# A three-helix minibinder against an archaeal PhoU domain

The binder covers a helical face of an archaeal PhoU domain-containing protein, where nonpolar side chains lie among histidines and charged residues. Its helices 1 and 3 make most of the contacts. The structures and all effects on binding described here come from computation rather than experiment.

Target sequence: MRGMIEDALRSFAEDDLSYIEDIADRDDEVDAIWDSVFRESITYMMEDAKKITPFTHYLMVSRHLERCGDHACKIAEKVHYKVTGEHIEIK

Starting binder sequence: HPSEEEVEKIFEQIIKLFEKAVKTAEIILKLTEKLEAKGDKITKKDVKRLIRELRRLLRYLKMILIYAKIIDDKLVIIMTKELIKRVEELL

All mutations are in the binder. Each mutant is built on, and compared with, the working design, meaning the best design up to that point.

## Helices 1 and 3 across the target face

E26S with E82R leaves predicted binding about the same, and neither is kept. Binder position 26 only grazes target His64 with either residue. On helix 3, Arg82 gives up the contact and hydrogen bond that Glu82 makes with target Tyr58, and bonds to target Ser36 instead, perhaps an even exchange.

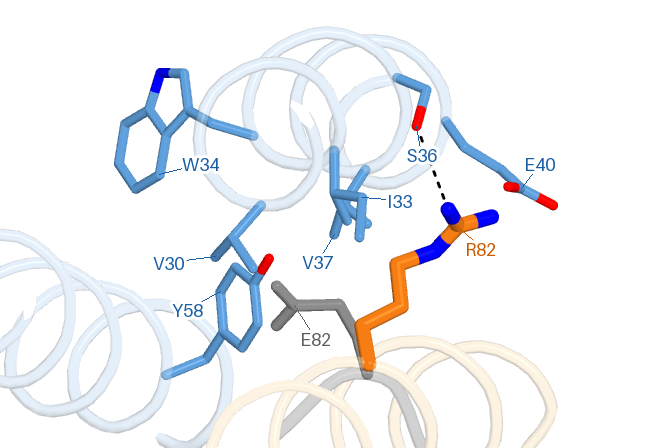
E82R near target Ile33, Ser36, Val37 and Tyr58, with the old side chain gray, the new one orange and target residues blue. These views use one predicted model apiece and draw its polar contacts as dashes; the discussion ignores those that don't recur across predictions.

L29E with T32S is computed to be favorable, and this mutant becomes the working design. Leu29 on helix 1 rests against target His64, Arg67 and Cys68. Glu29 leaves the cysteine but forms a hydrogen bond with His64 and a salt bridge with Arg67, while the smaller Ser32 still meets target Cys68 and His71. Charge pairing plausibly helps, although the mutations are not tested separately.

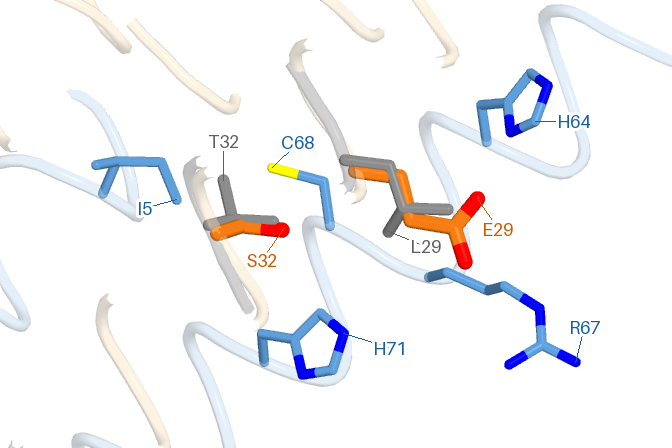
L29E and T32S beside target His64, Arg67, Cys68 and His71.

Combining E33K and E89N makes little predicted difference, so both are dropped. Binder residue 33 touches target His71 with either charge. Asn89 preserves the backbone hydrogen bond to target Met4 and removes a negative charge close to target Glu29, but that relief brings no evident net gain.

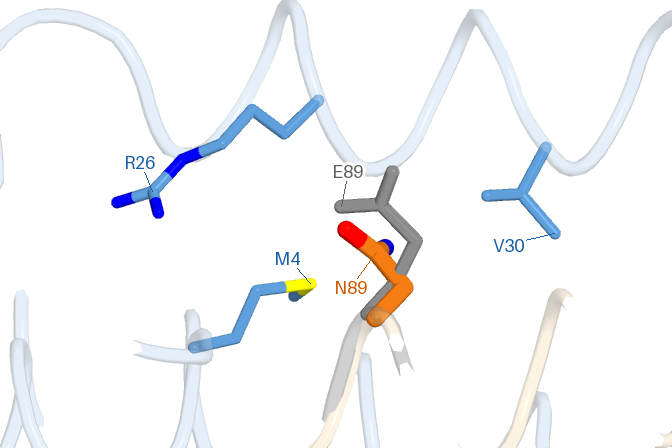
E89N with target Met4, Arg26 and Val30.

Predicted binding is weaker for I15Y with K74Y, and the pair is set aside. Tyr15 lies against target Thr53 and Pro54, as isoleucine does. Tyr74 stays by target Tyr44 and adds a hydrogen bond to target Glu40. Nearby, binder Val76 loses target Pro54 and binder Asp73 fits less closely against target Lys51, which may outweigh the new bond.

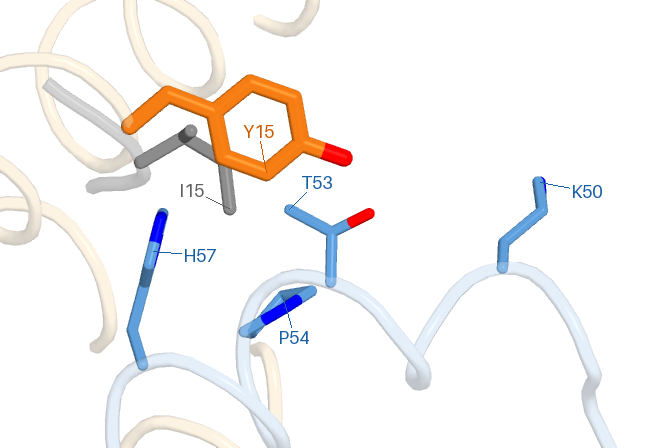
I15Y near target Thr53, Pro54 and His57.

The E26A and E33Y mutant is computed to be neutral and is not retained. Ala26 still touches target His64, and Tyr33 target His71, suggesting that neither contact depends on a glutamate's charge.

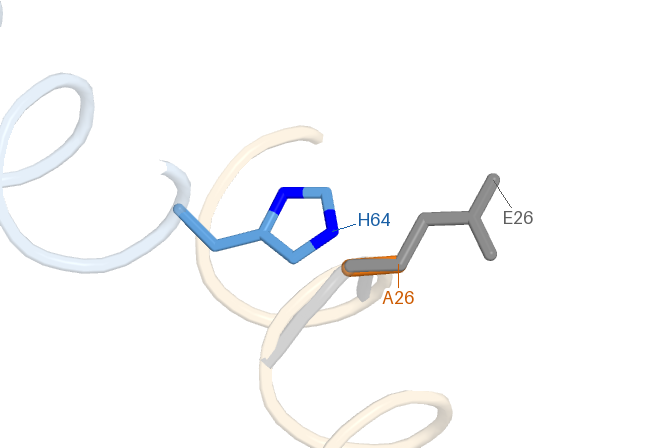
E26A opposite target His64.

## Around target Cys68 and the binder's C terminus

S32H with L50F is computed to be strongly unfavorable, leaving the working design unchanged. His32 adds a hydrogen bond to target His71, while Phe50 on helix 2 meets target Ala72 in place of Ile5. Along helix 1, binder Ile28, Glu29 and Glu36 lose close contact with target Cys68, His64 and Ile75, respectively. Either of the larger rings could be prying the surfaces apart.

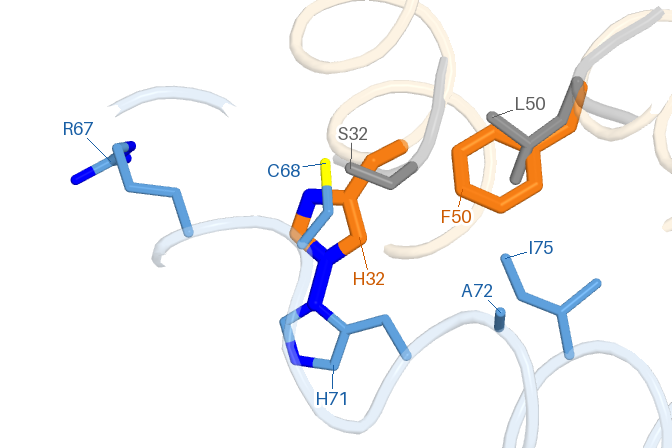
S32H and L50F near target Cys68, His71 and Ala72, with the old binder laid onto the new pose.

Together, E82H, E89N and L90I have little effect on predicted binding and are not adopted. His82 keeps the hydrogen bond to target Tyr58 and reaches target Trp34 and the Val30 backbone. Asn89 bonds to the backbone of target Arg26. Ile90, however, loses leucine's side-chain contacts with target Met4 and Ile5 and its backbone bond to Ile5, so gains and losses may cancel.

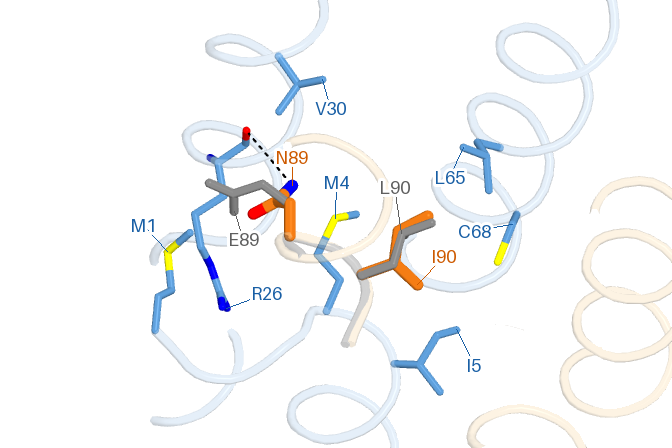
L90I and E89N among target Met4, Ile5, Arg26, Val30 and Leu65.

M79I with L90I is likewise computed to be neutral, and the working design stands. Ile79 covers the same nonpolar target patch as methionine: Pro54, Phe55 and Tyr58. Ile90 this time holds target Ile5 and Leu65 but leaves Cys68. Both sites appear to tolerate an exchange of aliphatic side chains.

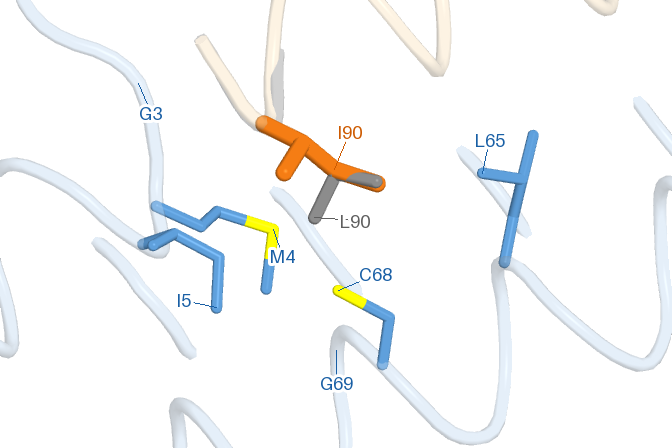
L90I with target Met4, Ile5, Leu65 and Cys68.

## Helix 1 along target His57, Val61 and His64

With A25Q and D40W, predicted binding is much weaker, and both are discarded. Binder Ala25 sits against target Val61 and His64. Glutamine additionally reaches target Leu65 and the His64 backbone, but binder residues 22, 26 and 32 lose contacts, as though the helix were being lifted. Trp40, in a loop, keeps target Phe12 and adds Lys82, and may share responsibility.

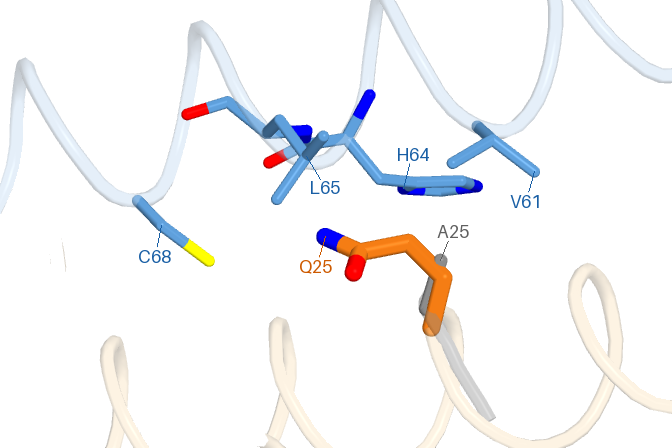
A25Q facing target Val61, His64 and Leu65.

F18D with K85R yields no appreciable change in predicted binding and is not carried forward. Binder Phe18 lies over target Pro54 and His57; aspartate releases the proline and hydrogen-bonds to the histidine, possibly compensating for the lost ring. Arg85 touches target Ile33 just as lysine does.

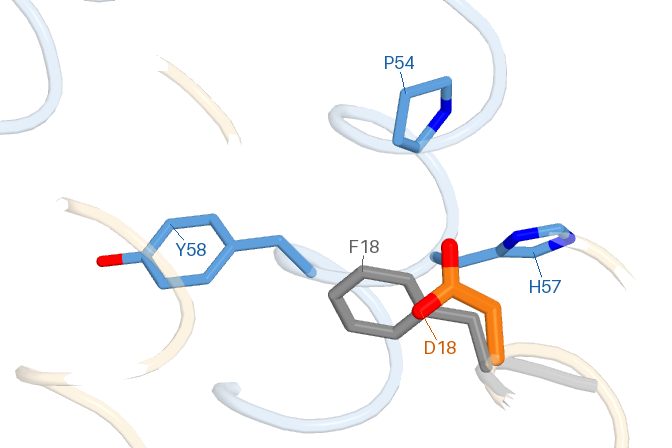
F18D beside target Pro54 and His57.

The triple mutant A25I, I28V and I51L is computed to be unfavorable and is dropped. Ile25 extends to target Leu65, while binder Val22 loses target Val61 and binder Ser32 loses target Cys68, the same losses seen with Gln25. The shorter Val28 only skims Cys68, and position 51 has no persistent target contact either way. Crowding at position 25 is a plausible cause.

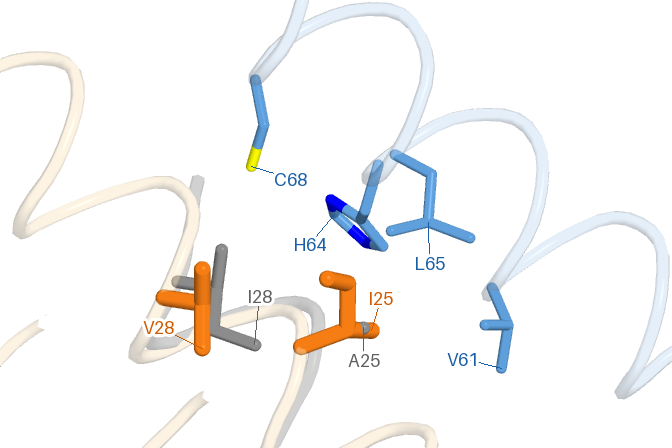
A25I and I28V against target Val61, His64, Leu65 and Cys68.

A25L with V87I gives much weaker predicted binding and is also dropped. The mutant cannot be placed reliably on the target, so its contacts are unknown. In the working design, Ala25 meets target Val61 and His64, and Val87 meets neighboring Leu65. Enlarging both may overfill this region, consistent with the other large residues tried at 25.

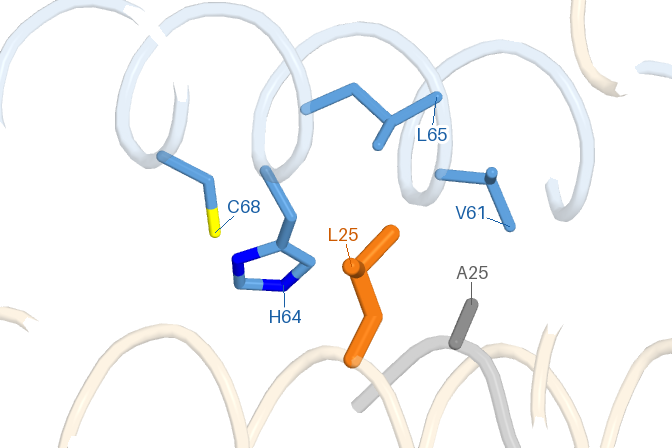
A25L in an uncertain pose near target Val61, His64 and Leu65.

## The ends and flanks of the interface

Predicted binding is stronger when I15Y is combined with E82H and E89N, and all three enter the working design. Tyr15 keeps target Thr53 and trades Pro54 for His57. His82 again adds target Trp34 and a bond to the Val30 backbone, Asn89 bonds to the target Arg26 backbone, and binder Arg86 forms a salt bridge with target Asp31. Each mutation has appeared before without a gain. The absence of K74Y and L90I may matter here, but no single mutation can be credited.

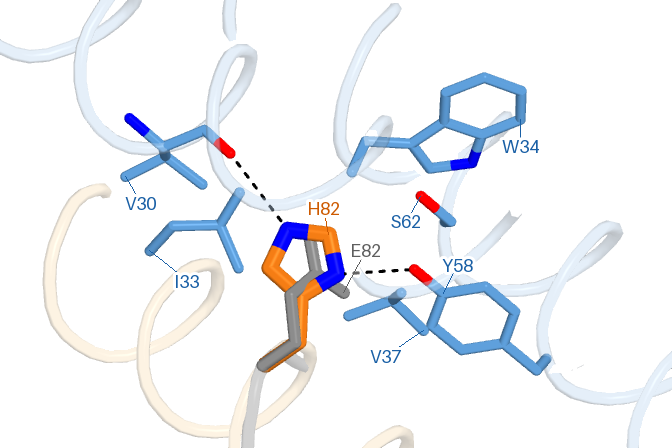
E82H among target Val30, Ile33, Trp34, Val37 and Tyr58.

V22E with E29I is computed to be unfavorable and is not kept. Binder Val22 contacts target His57, Met60 and Val61; glutamate hydrogen-bonds to His57 but loses Val61. Ile29 remains against target His64 and Arg67 without glutamate's hydrogen bond or salt bridge. The pair thus puts charge at a largely nonpolar site and removes it from a polar one, and either could be costly.

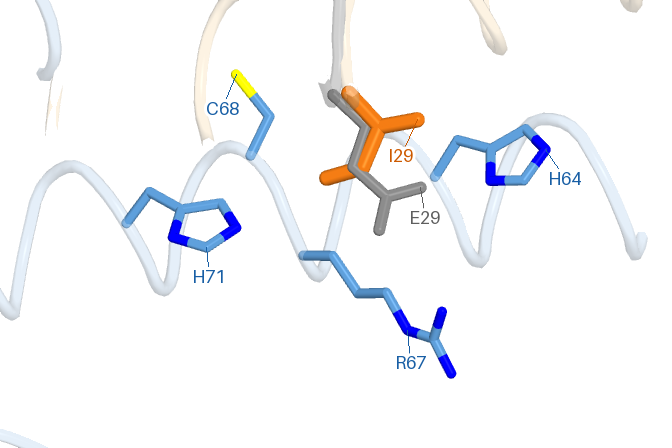
E29I beside target His64 and Arg67.

For V22D, E36D and I51V, predicted binding is weaker, so the working design stays. Asp22 bonds to target His57 but loses both Met60 and Val61. The shorter Asp36 keeps the hydrogen bond to target His71 and gains a salt bridge with Lys78, while leaving Ile75. Val51 loses isoleucine's faint contact with target Ile5 and Glu6. The new polar bonds apparently fail to repay the lost nonpolar contact.

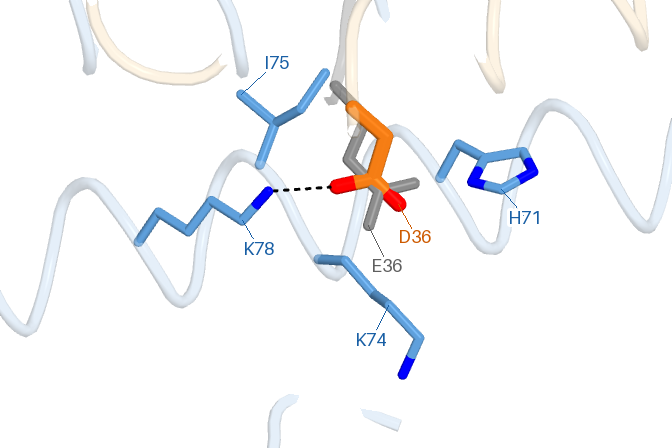
E36D with target His71, Lys74, Ile75 and Lys78.

E26T with V47Y is computed to be favorable, and both are retained. Thr26 adds a hydrogen bond to target His64 that glutamate, serine and alanine do not make. On helix 2, Val47 touches only target Leu9, whereas the larger tyrosine also spreads over Ile5 and Glu6. Either the bond or the broader coverage could account for the gain.

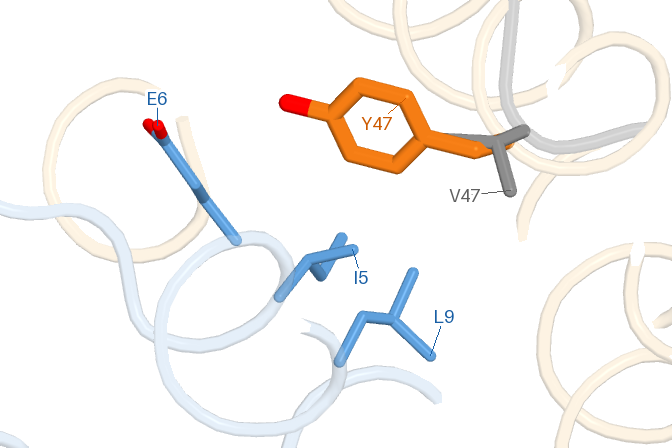
V47Y over target Ile5, Glu6 and Leu9.

## What the target asks of a binder

This last mutant is the best design overall, carrying I15Y, E26T, L29E, T32S, V47Y, E82H and E89N. Its interface is modelled with confidence, and its predicted binding is much stronger than that of the starting design.

Final binder sequence: HPSEEEVEKIFEQIYKLFEKAVKTATIIEKLSEKLEAKGDKITKKDYKRLIRELRRLLRYLKMILIYAKIIDDKLVIIMTKHLIKRVENLL

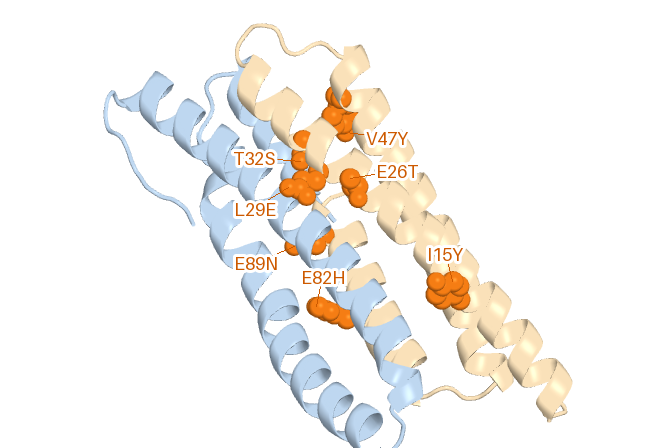
The final complex, with the target pale blue, the binder pale orange and side chains that differ from the start as orange spheres.

The predictions favor a close-lying helix 1, with nonpolar valine at 22 against target Met60 and Val61, and small residues at 25 and 32. Its polar groups should match the target's: threonine at 26 for His64, glutamate at 29 for His64 and Arg67, and glutamate at 36 for His71. On helix 3, aliphatic residues at 79, 83, 87 and 90 cover the target from Pro54 to Cys68, while His82, Arg86 and Asn89 pair with target Tyr58, Asp31 and the Arg26 backbone. Tyrosines at 15 and 47 occupy the flanks, and position 33 accepts varied chemistry.

Because mutations are tested in groups, these assignments remain inferences. The predictions argue against bulk at 25, acids at 22, and the pairing of His32 with Phe50. An extra hydrogen bond is not expected to strengthen binding when it comes at the expense of the surrounding fit.